Researcher: The target is adenosylmethionine decarboxylase from Actinomycetota.

Target sequence: MRLYAMDAWVRRPAVLTDVGTLRTSMYAAAEAGGATVVGEEFFVFPNGAVTGVLVLAQSHLSIHTWPELSLANVDLLSYGELRGDVVLRVLEERLDVERMNVTCIERAVG

Starting binder: SKRPATPEEIYRFVVEESKRWYREEGYEEDPFMRLAALMEFVDAGEEVLLEGLPLEEAKERVSRIAEARLRRIVKALQ

Structure prediction before any mutation:
């Protein structure tokens, strides 16, 4: 099981307050990586920041945005056949990421 | 001896149980509390998954952890 933590600085911070675009981007990314979405919740804070979670059949994908920093923090737990690298690449493309940092940690399950 | 719960079993439980919790607690129309419930159950589920418990024991432990954390969030909002 792999945990991916992506810090992504986007070229256009307006996307980070657009819950509709964030939601569709996360669904597209999850589907491209081979995941089935079984649950979701999104919330828009008063300052426009978005927190969202997609629960996948075997894992989860979450986003926390910081519009004032042009930053999205993305967490992806990848298990089984899920292509975590594909998920993050689709998010990079859809959010028009300028710079990012990705940490990947192998975790035991048992 | 019972086998450990699988990730799929845990994640399906987490989704359904978070919904049961926020409906019973009266938060179905509260997007912040729906998100909080799902996040706390997901987090608890992932912690418990690492313990390798059989499913019914895992469910009980997930609920205990998540609901305790949610009670603290509810108090913080009062």

All structures and binding effects here are predicted rather than measured.

The first round is E8R+V14I. In the binder's first helix, Glu8 grazes target Ala57 and Val14 has no lasting contact. Is binding worse or better?

Modeller: Neither; predicted binding is about unchanged, so the start remains our baseline. Arg8 rests against target Gln58, while Ile14 still makes no steady contact.

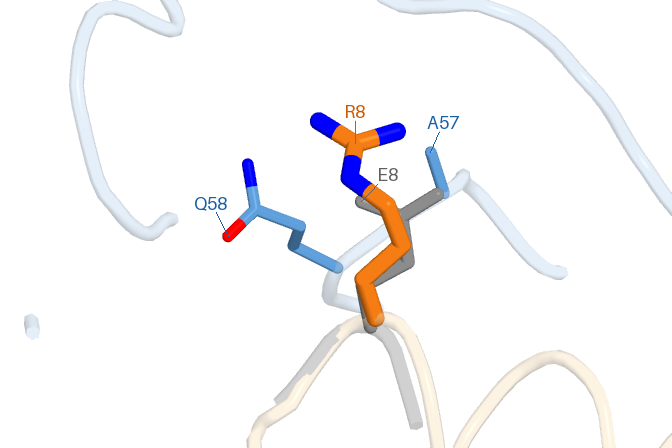
E8R beside target Ala57 and Gln58, with the old side chain gray, the new one orange and target residues blue. Here and below, any dashes link polar atoms that lie close in one sampled model; the text counts only contacts that most of the models share.

Researcher: Rate E8R alone, replacing that same light touch on target Ala57.

Modeller: Neutral, most likely, and not kept. The modelled arginine again reaches target Gln58, a contact that seems to add little.

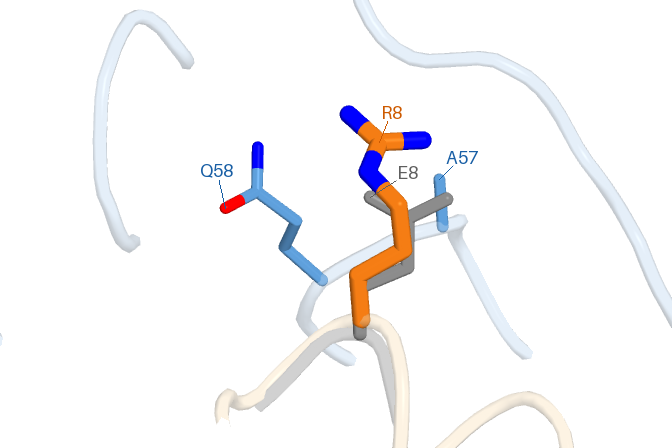
E8R with target Ala57 and Gln58.

Researcher: Binder Leu38, in the second helix, lies against target Glu40, Glu41 and Val55. Where does L38R stand relative to the baseline?

Modeller: Far behind in predicted binding, with no reliable bound arrangement. Despite the nearby glutamates, this spot probably needs a nonpolar side chain against the target's strands.

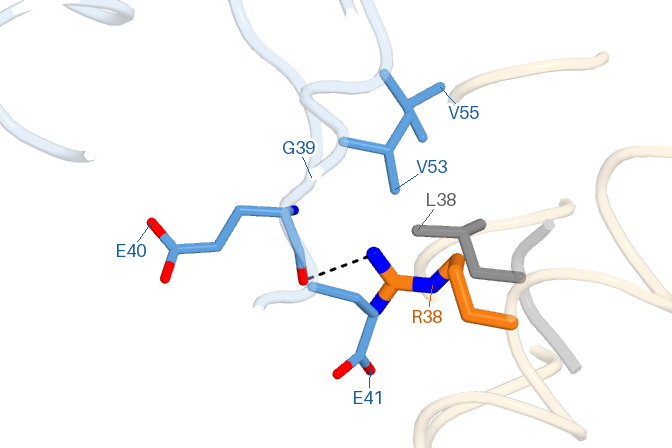
L38R with target Glu40, Glu41, Val53 and Val55.

Researcher: V15A+L38W changes that leucine and binder Val15, which covers target Val38, Gly39 and Val55. Does it bind better?

Modeller: No, it is predicted to be far worse, and its placement is uncertain. Alanine may leave a gap and tryptophan may crowd the interface, but their effects can't be separated.

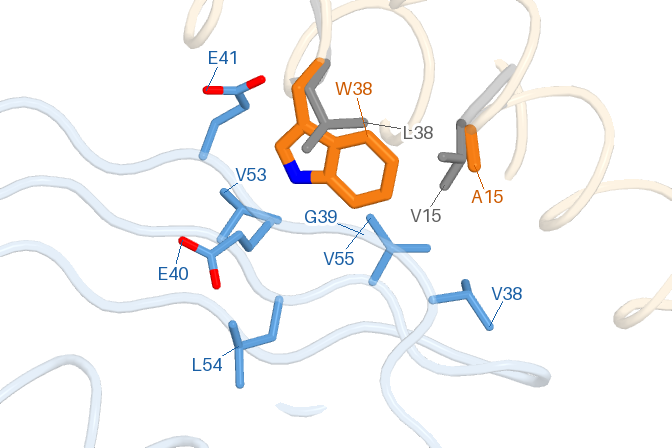
V15A+L38W laid onto the baseline pose, near target Val38, Gly39, Glu41 and Val55.

Researcher: Binder Tyr22 brushes target Glu41, and binder Val42 sits against target His60. Briefly: Y22Q+V42E and binding?

Modeller: The pair greatly impairs predicted binding, leaving no trustworthy pose. Burying a charge at position 42 could be costly, though losing the tyrosine may also matter.

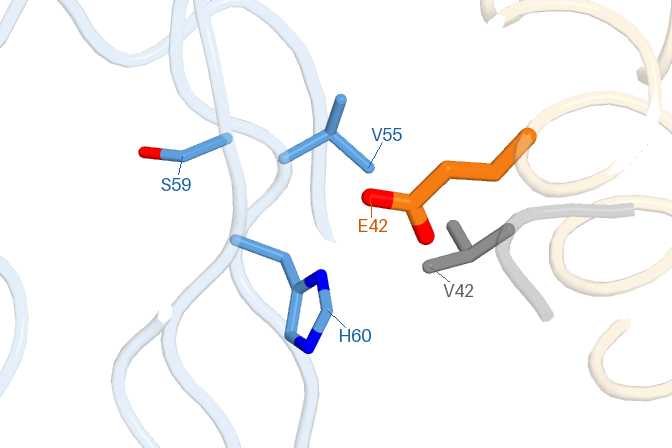
V42E with target Val55, Ser59 and His60.

Researcher: V15M+M39Y+L50F alters binder Val15 again, along with Met39, which meets target Thr51 and Val53, and Leu50, which meets target Met1. Worse or better?

Modeller: Much worse, by prediction, with no dependable docking. Three bulkier side chains may overfill the interface, but none can be singled out.

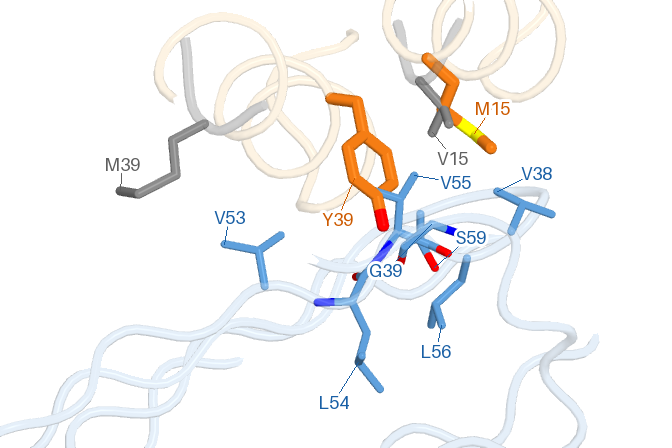
V15M+M39Y laid onto the baseline pose, near target Val38, Gly39, Val53 and Val55.

Researcher: Binder Pro7 nestles against target Gln58 and Tyr79. Rate P7E+L38S, which also removes the leucine over target Val55.

Modeller: Very harmful, most likely; the prediction settles on no clear complex. Both swaps replace nonpolar surface with polar groups, which plausibly weakens packing.

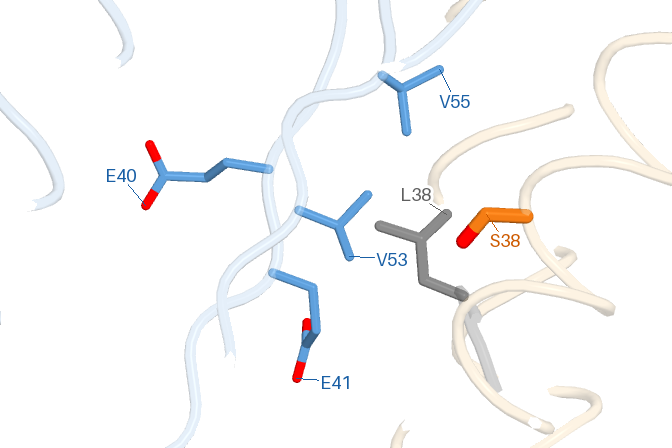
L38S with target Glu40, Glu41, Val53 and Val55.

Researcher: Where does L38Q alone stand, replacing the leucine on target Glu40, Glu41 and Val55?

Modeller: Far behind the baseline in the predictions, without a credible pose. Glutamine is uncharged and roughly leucine's size, which suggests that hydrophobic character matters here.

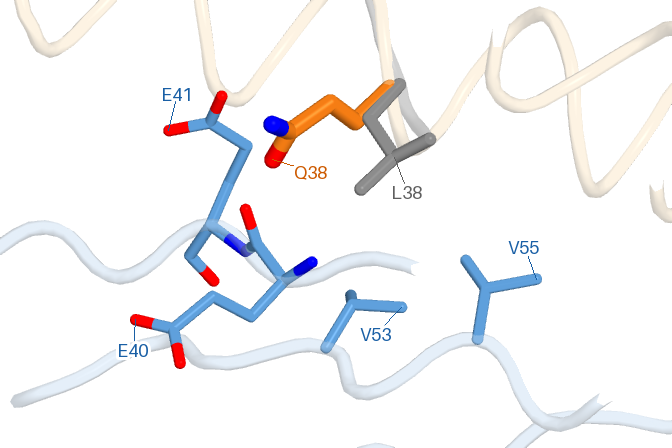
L38Q laid onto the baseline pose, with target Glu40, Glu41, Val53 and Val55.

Researcher: One helical turn away, binder Leu35 contacts target Glu41, Phe43 and Thr51. Does L35R bind better?

Modeller: No, computed binding is far worse, and the binder can't be placed with confidence. A long, charged side chain probably fits poorly beside the target's phenylalanine ring.

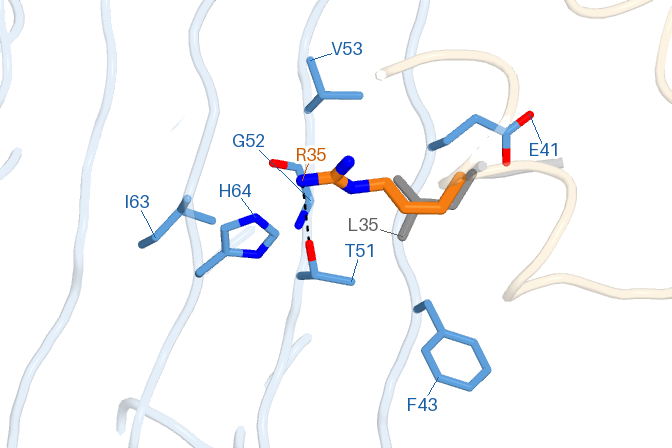
L35R with target Glu41, Phe43 and Thr51.

Researcher: Back to binder Val42, against target His60. Briefly: V42I and binding?

Modeller: It improves predicted binding and becomes the baseline. Ile42 keeps target His60 and also reaches target Val53 and Val55. Its extra carbon probably fills nonpolar space while preserving valine's branched shape.

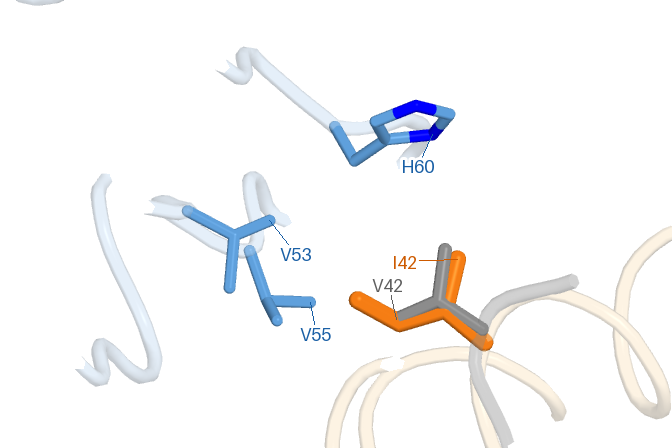
V42I with target Val53, Val55 and His60.

Researcher: Binder Glu8 now skims target Ala57 and Gln58, Arg34 forms a salt bridge with target Glu41, and Leu38 has added target Val53 to its contacts. Is binding worse or better with E8S+R34D+L38H?

Modeller: Far worse, as modelled, with no convincing pose. Aspartate may repel target Glu41, and histidine is another polar replacement for the leucine; either could contribute.

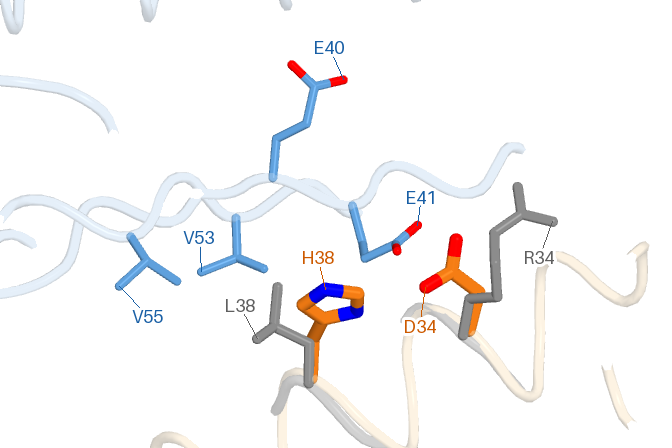
R34D+L38H laid onto the baseline pose, with target Glu40, Glu41, Val53 and Val55.

Researcher: Rate E8Q+R12E+I42K. Besides binder Glu8, it changes Arg12, which grazes target Val38, and Ile42, on target Val53, Val55 and His60.

Modeller: Most likely very harmful to predicted binding. Gln8 keeps the faint contacts, Glu12 has no steady partner, and Lys42 retains target Val53 and His60 but loses Val55. A charge on that nonpolar patch is a plausible cause, though it isn't isolated.

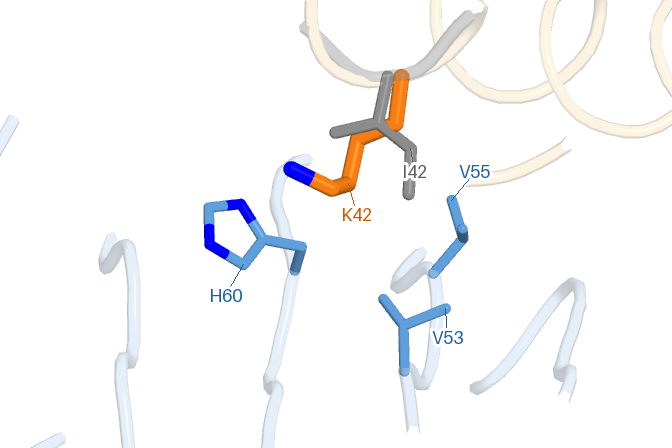
I42K with target Val53, Val55 and His60.

Researcher: R12L+V15A+L35N replaces two binder residues beside target Val38 and the leucine on target Phe43. Where does it stand?

Modeller: Far behind the baseline, computationally, with its binding position unresolved. Shrinking Val15 and making position 35 polar may strip packing from both helices.

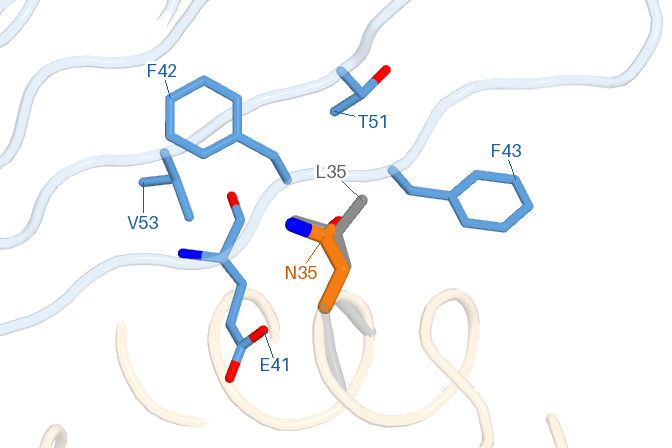
L35N laid onto the baseline pose, near target Glu41, Phe43 and Thr51.

Researcher: Binder Tyr11 lies on target Val55, Gln58 and Ser59, Val14 has no steady partner, and Pro31 leans on target Phe43. Does Y11S+V14I+P31S bind better?

Modeller: Yes, it is predicted to, and all three swaps enter the baseline. Ser11 hydrogen-bonds to the backbone of target Leu56 and rests on Ala57. Ile14 brushes target Val55, while Ser31 only skims target Phe42 and Phe43. Binder Glu8 also gains a backbone-to-backbone hydrogen bond with target Ala57. The small serine may let the first helix approach that loop, but the gain belongs to the set.

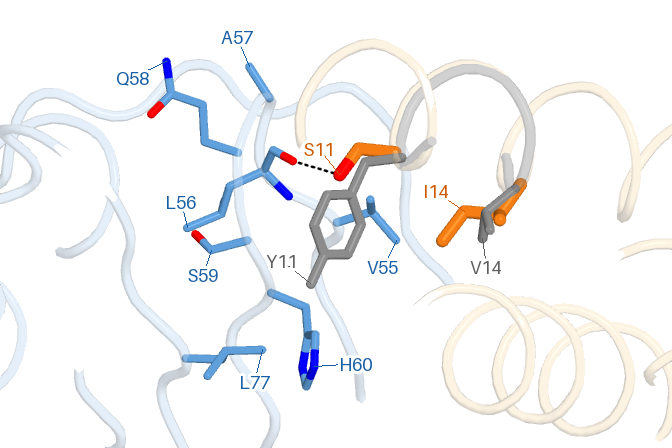
Y11S+V14I with target Val55, Leu56, Ala57, Gln58 and Ser59.

Researcher: Binder Arg12 still grazes target Val38, while binder Glu46 hydrogen-bonds to target His60 and lies against it and Leu77. Briefly: R12F+E46D and binding?

Modeller: The pair improves computed binding, and both are kept. Phe12 packs against target Val38. Asp46 gives up target Leu77 but hydrogen-bonds to both His60 and Tyr79. Added nonpolar contact, a better-placed carboxylate or both could explain it.

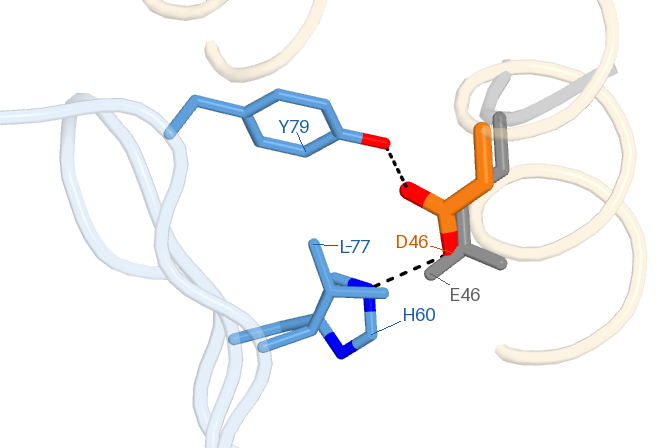
E46D with target His60, Leu77 and Tyr79.

Researcher: Binder Phe32 and Leu35 both touch target Phe43, and binder Leu50 now meets target Val109. Is F32D+L35A+L50R worse or better?

Modeller: Far worse in prediction, so the baseline stays. No reliable complex emerges, probably because three hydrophobic side chains are shortened or charged at once.

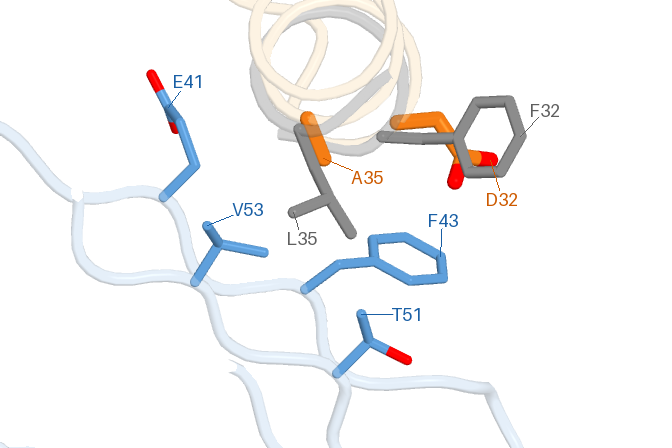
F32D+L35A with target Glu41, Phe43, Thr51 and Val53.

Researcher: Which design is best overall?

Modeller: The one carrying Y11S+R12F+V14I+P31S+V42I+E46D. It is predicted to bind far better than the start, with a confidently modelled interface.

Final binder: SKRPATPEEISFFIVEESKRWYREEGYEEDSFMRLAALMEFIDAGDEVLLEGLPLEEAKERVSRIAEARLRRIVKALQ

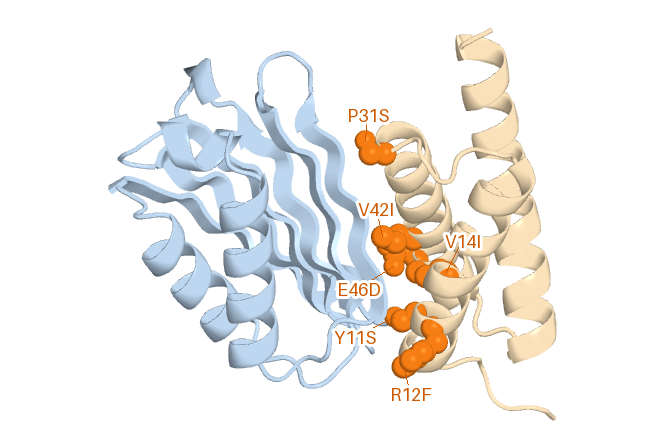
The final complex, with the target pale blue, the binder pale orange and side chains that differ from the start as orange spheres.

Researcher: What does this target want from a binder?

Modeller: The predictions favor medium-sized hydrophobic side chains across its strands. Single swaps give the clearest support for binder Leu35 on target Phe43 and Thr51, and for binder Leu38 and Ile42 over target Val53 and Val55. With evidence only from combined swaps, binder Phe12 and Val15 cover target Val38, and binder Phe32 covers target Phe43.

Around that core, the favored design uses polar partners, none tested alone: a small Ser11 for the target backbone at Leu56 and Ala57, Arg34 and Tyr22 for target Glu41, and Asp46 for target His60 and Tyr79.

The predictions argue against charged or polar residues at binder positions 35, 38 and 42, even with target glutamates nearby, and more tentatively against resizing Val15 or putting a bulky ring at position 38.